# A minibinder against phosphoglycolate phosphatase, one swap at a time

Let's begin with a leucine. It sat near the end of a helix in our target, phosphoglycolate phosphatase from Pseudomonadota, and an 87-residue minibinder gathered side chains around it. Every structure and binding effect here, however plausible, was computed rather than measured.

The target: MKDRIKAATWLFDLDGTLVDTAPDLGHAANLVRQECGLGPLPLIDYRPAASSGARGLLKVALGMTPDHAEFPQRRDSFLAHYRAGLARASKPFPGILELLLAIELQGARWGVVTNKPGWLTQPLMTELHLASRAACVISGDSTPNPKPAPDPLLLACEQLGVEPRDCVYVGDDLRDIDAAKAAKMRSVGAGWGYTGSTPIDQWNADYLAPTVADLIGLLG

The starting binder: RDDDDDRLIRDLMRKYLGVDNPELRRLLRRLVRIVRQNPEQFDPGEIRDDYIRFAAAYFARRFGLDERNALRLIRDLFDEVRRRRRR

Predicted complex (target, then binder):
Amino acid sequence: MKDRIKAATWLFDLDGTLVDTAPDLGHAANLVRQECGLGPLPLIDYRPAASSGARGLLKVALGMTPDHAEFPQRRDSFLAHYRAGLARASKPFPGILELLLAIELQGARWGVVTNKPGWLTQPLMTELHLASRAACVISGDSTPNPKPAPDPLLLACEQLGVEPRDCVYVGDDLRDIDAAKAAKMRSVGAGWGYTGSTPIDQWNADYLAPTVADLIGLLG
Amino acid sequence: RDDDDDRLIRDLMRKYLGVDNPELRRLLRRLVRIVRQNPEQFDPGEIRDDYIRFAAAYFARRFGLDERNALRLIRDLFDEVRRRRRR
Repeated sequence: MKDRIKAATWLFDLDGTLVDTAPDLGHAANLVRQECGLGPLPLIDYRPAASSGARGLLKVALGMTPDHAEFPQRRDSFLAHYRAGLARASKPFPGILELLLAIELQGARWGVVTNKPGWLTQPLMTELHLASRAACVISGDSTPNPKPAPDPLLLACEQLGVEPRDCVYVGDDLRDIDAAKAAKMRSVGAGWGYTGSTPIDQWNADYLAPTVADLIGLLG
Repeated sequence: RDDDDDRLIRDLMRKYLGVDNPELRRLLRRLVRIVRQNPEQFDPGEIRDDYIRFAAAYFARRFGLDERNALRLIRDLFDEVRRRRRR
């Protein structure tokens, strides 16, 4: 039987870990395609890029990279469309609400550390009624260096008055694991999210949770 | 307040469980506080039923409780916290 995780504080990535945001991100990307005279792509096509922000979504939608002359215009349009429909289809992944309640019942706290910009993070958390329960919310623009740098995780620890070794970070992207390592914080690879092309067993995370139910089973 | 919560918990434990367990009381007290402090999460219709089921499963598994009795206990707990809020 695998050892359980004992932590006073649980920190989570948002997109692809707590919340399934891919449908709303994909819809916004399809609105940018429509502005360019193109038909929509199936929303499933956007799912692998959902944690990569406008850069990933526009690469799928338009084949466009940041060095393209129109990229700033298309990024701004994408973000405006996304903000306008922010929580239309986004929901916590199945099991997440149970997980968060179980953490709280054990007397631990949980918070969010995301590369998502604060102006998008805050209204999303509020619309999903999670903002009042989170012990902290660290956004992509809260520190000079976002994940995979450790800065956002270290800021969370500073705000909460805890040491990184007493926390655990849960994320669905290799950048999350790298950020945790750099912060000297234990990590969980969230297999239910937007995991990308690198097999999750190659991330060298301290723990691997294929499903939310598996993570619930690891609670100390 | 805390006395009211302790009485509620004690009455519900007697009604549905017939046992007195200090750790169970402590965790039920924690649940009462969580539910009371977060009405937007715990009062809406469909999601409230999910939370009742989640909490009942948590306590039944942890303390070896009959699942049906745990569900009844948690539902009455949620109902009473909501009723007190409406006063």

That leucine was the target's L105. The binder met it with R30 and L31 from helix 2, and Y58 and F59 from helix 3. Farther along, binder I34 lay against target E104, while binder I47, Y51 and F54 covered target L97. From the loop between those helices, N38 and Q41 reached the target's H129, S132 and R133.

Each mutant was made from the best design so far, the incumbent, and compared with it.

## 1. L31Y

With L31Y on the binder, predicted affinity fell far below the incumbent's. Both leucine and tyrosine rested against target L105, so the contacts alone didn't explain the loss. Perhaps a large ring fitted poorly at this spot on helix 2. Leucine stayed.

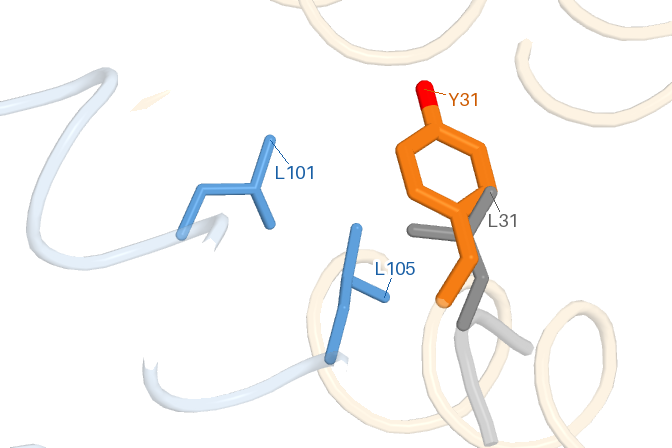
L31Y beside target L101 and L105, with the old side chain gray, the new one orange and the target's residues blue. These views use one predicted model apiece and draw its polar contacts as dashes; only those that persist from model to model count as bonds in the text.

## 2. R30H

The modelled effect of R30H was much weaker engagement of the target. Arginine had lain along target L105 and G107 and hydrogen-bonded to the L105 backbone. Histidine only grazed L105, and a new contact between binder Y51 and target L101 didn't compensate. Presumably histidine lacked the reach for that backbone bond. The swap was dropped.

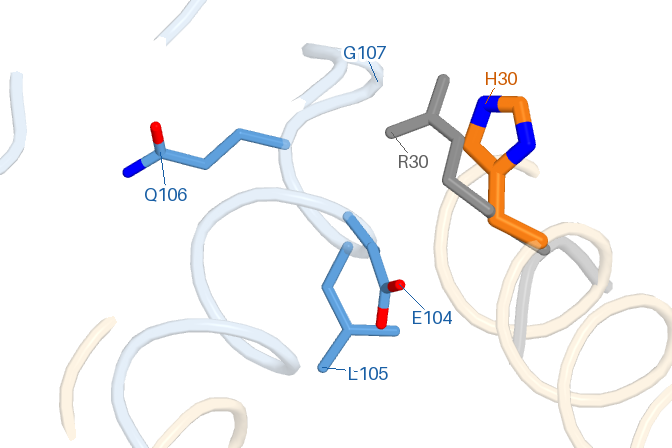
R30H near target E104, L105, Q106 and G107.

## 3. F59Y

For the F59Y mutant, the predicted strength of binding shrank sharply. Tyrosine kept phenylalanine's contact with target L105 and added a hydrogen bond to its backbone. But binder R30 left L105 for the backbone of target A108, and binder Y51 lost its bond to target R133. The hydroxyl may have displaced the arginine, so that a new hydrogen bond came at a neighbour's expense. The incumbent stood.

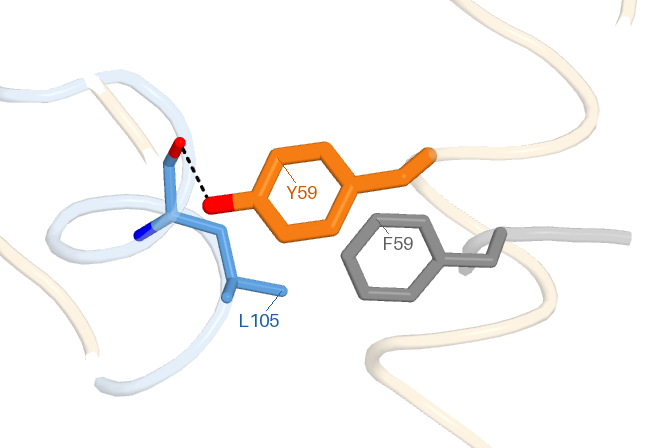
F59Y beside target L105.

## 4. F59Q

In this binder, F59Q reduced computed binding. Glutamine hardly reached target L105, where the ring had nestled, and binder F54 shifted from target L97 to A102. A flexible, polar side chain was probably a poor cover for an oily leucine. Phenylalanine remained.

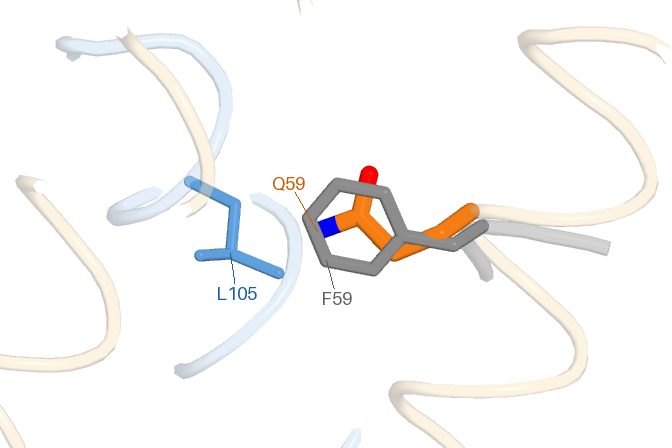
F59Q with target L105.

## 5. F54L

What F54L did, basically, was cut predicted binding severely. On helix 3, leucine touched target L97 and E98 just as phenylalanine had, so no lost partner accounted for it. The broad ring may simply have covered that surface more fully, and it was retained.

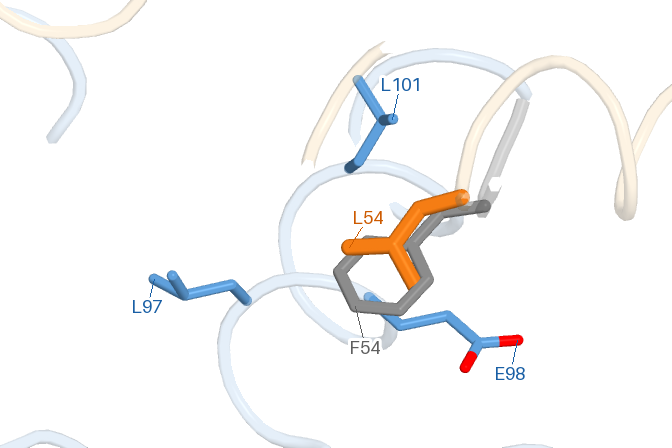
F54L near target L97, E98 and L101.

## 6. L31W

As for L31W, the binder was predicted to end up binding far worse. Tryptophan settled against target L101 instead of L105, while binder R30 lost touch with target G107 and binder Y51 lost its bond to target R133. Together with the tyrosine result, this suggested that position 31 had little room for aromatic bulk. The swap was discarded.

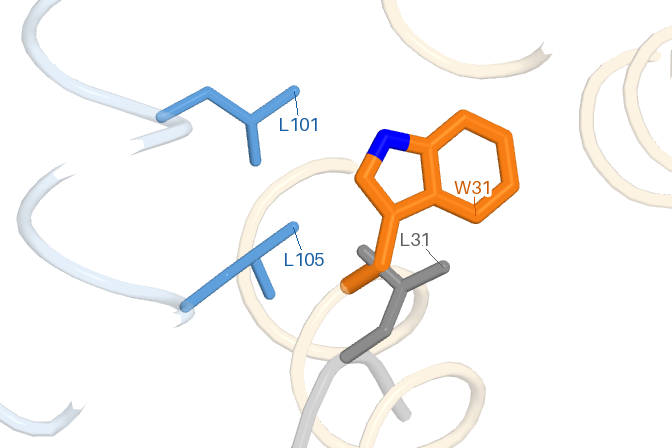
L31W alongside target L101 and L105.

## 7. F59W

With F59W on the binder, expected affinity dropped steeply. Tryptophan still leaned on target L105, but binder F54 moved off target L97 toward A102 and I216. The bigger ring may have nudged helix 3. Phenylalanine had now outranked a hydroxylated ring, an amide and a larger ring, and the starting design remained the incumbent.

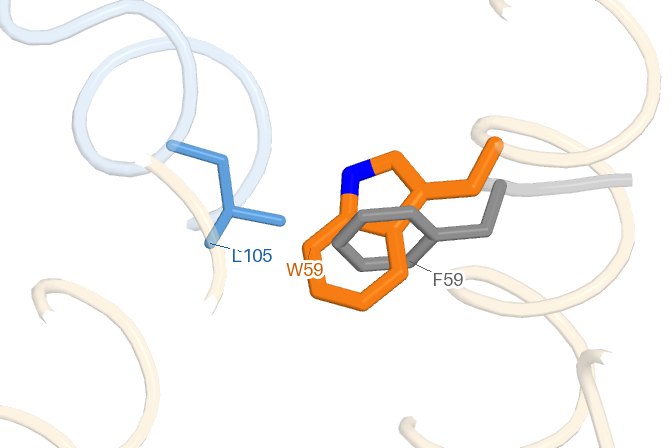
F59W next to target L105.

## 8. Y51L

The modelled effect of Y51L was improved engagement of the target. Tyrosine, on helix 3, had touched target L97 and hydrogen-bonded to R133. Leucine gave up that bond and lay against both L97 and E98. Meanwhile binder I34 gained target L101, and binder F54 traded target L97 for A102. A smaller, nonpolar side chain plausibly let the helices settle together, which could have outweighed the lost bond. This mutant became the incumbent.

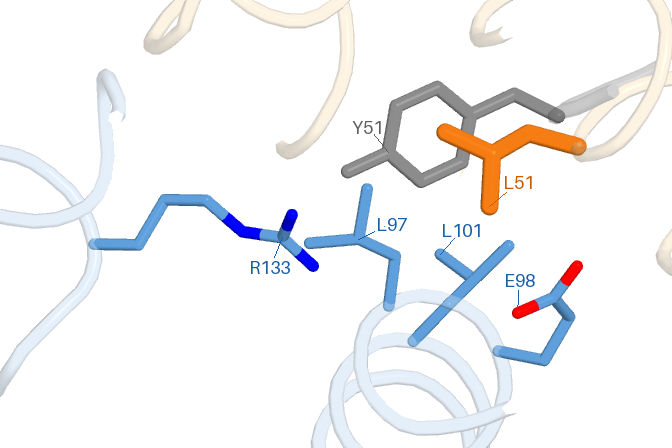
Y51L among target L97, E98, L101 and R133.

## 9. R30F

For the R30F mutant, predicted binding shrank drastically against the new incumbent. The complex could not be modelled with confidence, so there were no new contacts to read. Phenylalanine's side chain had no way to donate arginine's hydrogen bond to the target's L105 backbone. As with histidine, losing that bond was a possible cause. Arginine stayed.

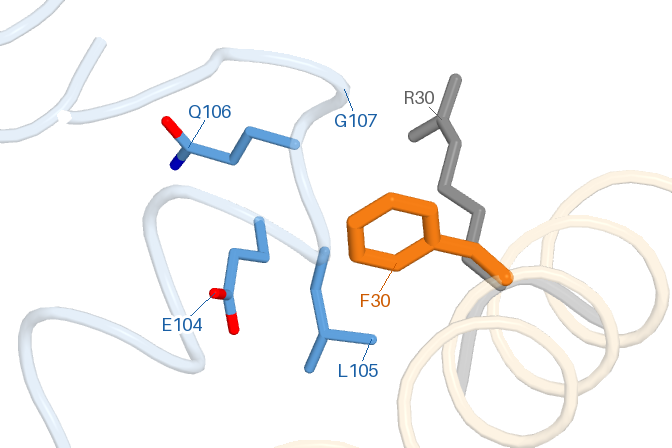
R30F laid onto the earlier design's pose, with target E104, L105, Q106 and G107.

## 10. E40D

In this binder, E40D did not appreciably alter computed binding. Glutamate in the loop rested against target H129, and so did aspartate, with the same charge and one carbon fewer. That difference in length apparently mattered little, and the incumbent kept glutamate.

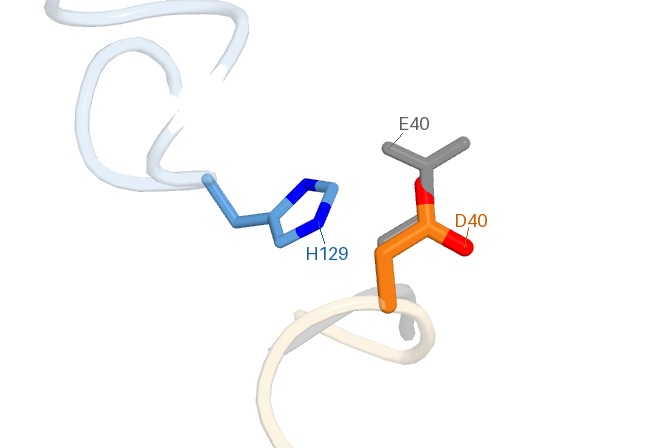
E40D beside target H129.

## 11. L27M

What L27M did was boost predicted binding. Leucine at this position on helix 2 had only brushed target L105, whereas methionine made full contact. Binder Y58 also gained a hydrogen bond to target Q106. The longer, unbranched side chain probably closed a gap in the nonpolar cluster around L105. The swap was carried forward with Y51L.

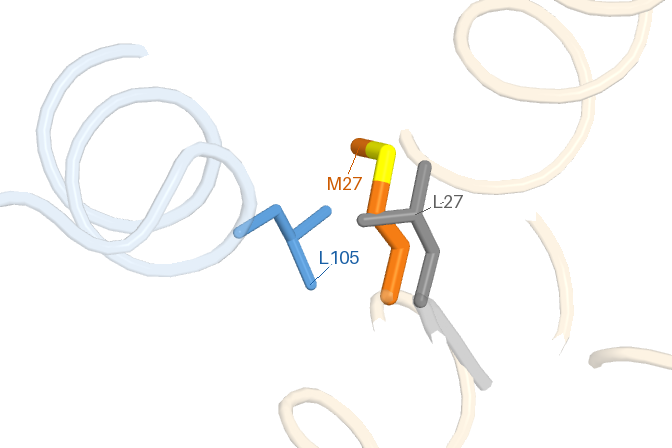
L27M near target L105.

## 12. Y58M

As for Y58M, the binder was expected to bind about as well as before. Methionine, on helix 3, kept the contact with target L105 and added A102, but gave up tyrosine's hydrogen bond to Q106. Either the changes balanced or that bond was worth little. The incumbent held on to tyrosine.

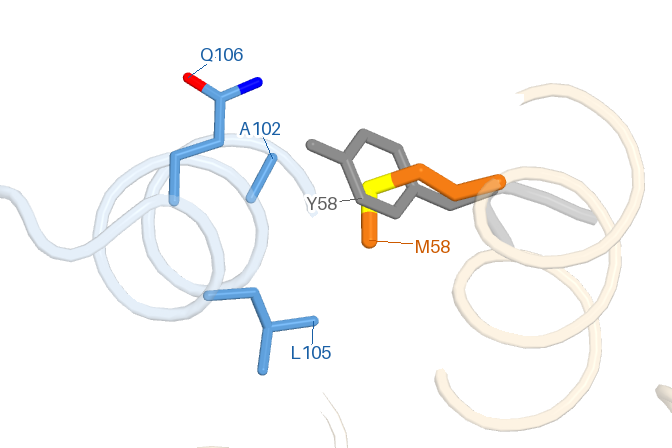
Y58M with target A102, L105 and Q106.

## 13. D50N

With D50N on the binder, predicted affinity roughly matched the incumbent's. Aspartate on helix 3 had put a negative charge close to the target's equally negative E98, and neutral asparagine scarcely met that residue. You might have expected removing a repulsion to help, but perhaps it had been weak to begin with. The swap was not kept.

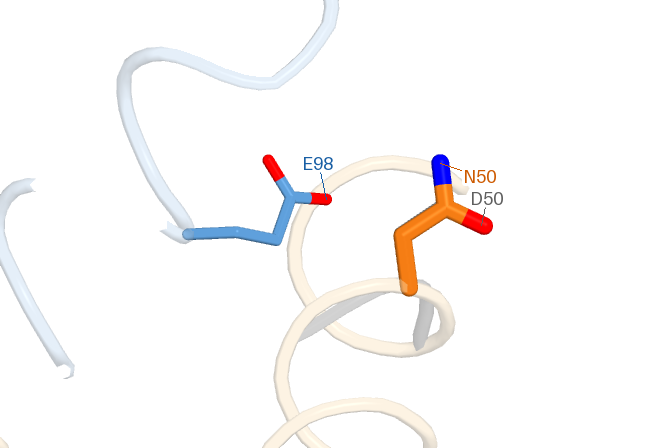
D50N next to target E98.

## 14. F54I

The computed effect of F54I was greatly reduced engagement. In the incumbent, phenylalanine spanned target E98, A102 and I216. Isoleucine reached only L97 and E98, and the losses spread, with binder I34 leaving target L101 and binder Q41 leaving target L97. Like leucine earlier, it seemed too small to stand in for the ring, which stayed.

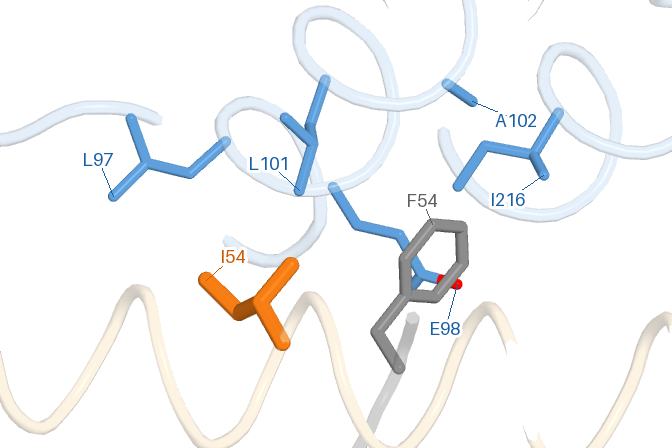
F54I among target L97, E98, L101, A102 and I216.

## 15. N38I

For the N38I mutant, the modelled strength of binding declined. The loop asparagine had hydrogen-bonded to target S132 and lain against R133, while isoleucine merely skimmed R133. Binder Q37 took over both interactions, but binder E40 slipped off target H129 and binder Y58 lost its bond to target Q106. A small polar residue probably helped seat the loop, and asparagine was retained.

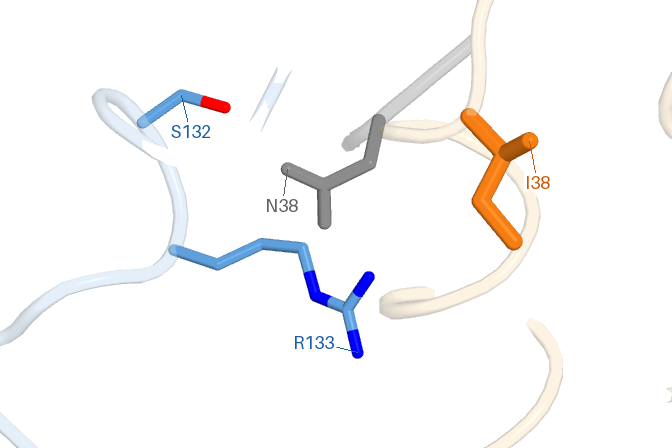
N38I beside target S132 and R133.

## 16. I34V

In this binder, I34V left predicted binding about where it was. Valine, on helix 2, met target L101 and E104 as isoleucine had, so the extra carbon appeared dispensable. The incumbent was unchanged.

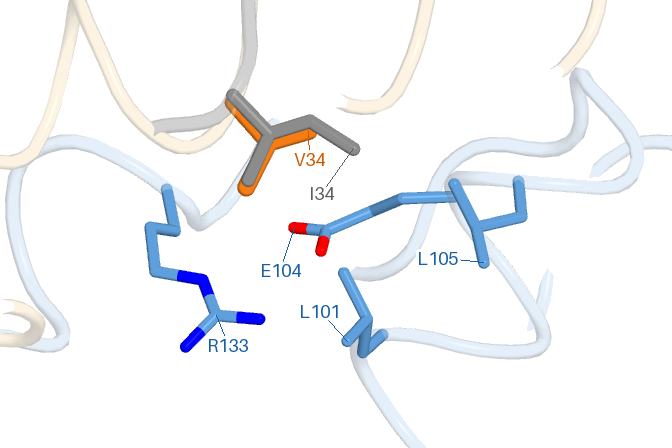
I34V near target L101, E104, L105 and R133.

## What the predictions favored

The best design overall carried Y51L and L27M. It was predicted to bind far better than the start, and its interface was modelled with confidence.

Its sequence: RDDDDDRLIRDLMRKYLGVDNPELRRMLRRLVRIVRQNPEQFDPGEIRDDLIRFAAAYFARRFGLDERNALRLIRDLFDEVRRRRRR

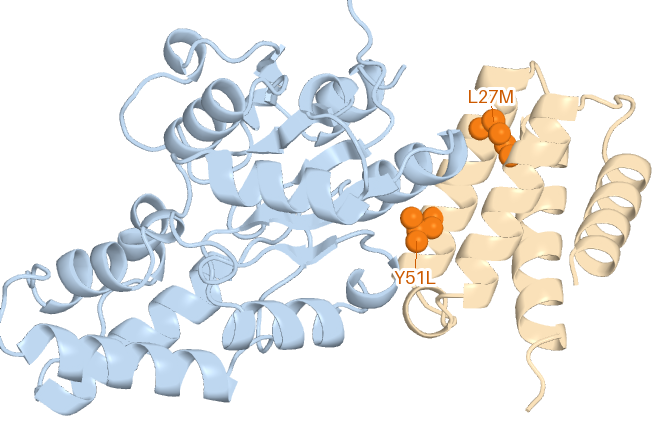
The whole final complex, with the target pale blue, the binder pale orange and the side chains that differ from the start as orange spheres.

So what did this target want? The predictions favored a snug nonpolar collar around its L105, built from methionine at binder position 27, leucine at 31, phenylalanine at 59, and tyrosine or methionine at 58. Beside that collar, they favored arginine at 30, long enough to hydrogen-bond to the L105 backbone.

Along the same target helix, they favored leucine at binder position 51 against target L97 and E98, phenylalanine at 54 across target E98, A102 and nearby I216, and isoleucine or valine at 34 against target L101 and E104. In the binder's loop, asparagine at 38 suited target S132 and R133. Either acid served at binder position 40, and neutralizing 50 made little difference.

The swaps to avoid, by these predictions, were bulky aromatics at 31, polar or larger replacements at 59, smaller aliphatic side chains at 54, and residues that gave up the hydrogen bonds made from 30 and 38.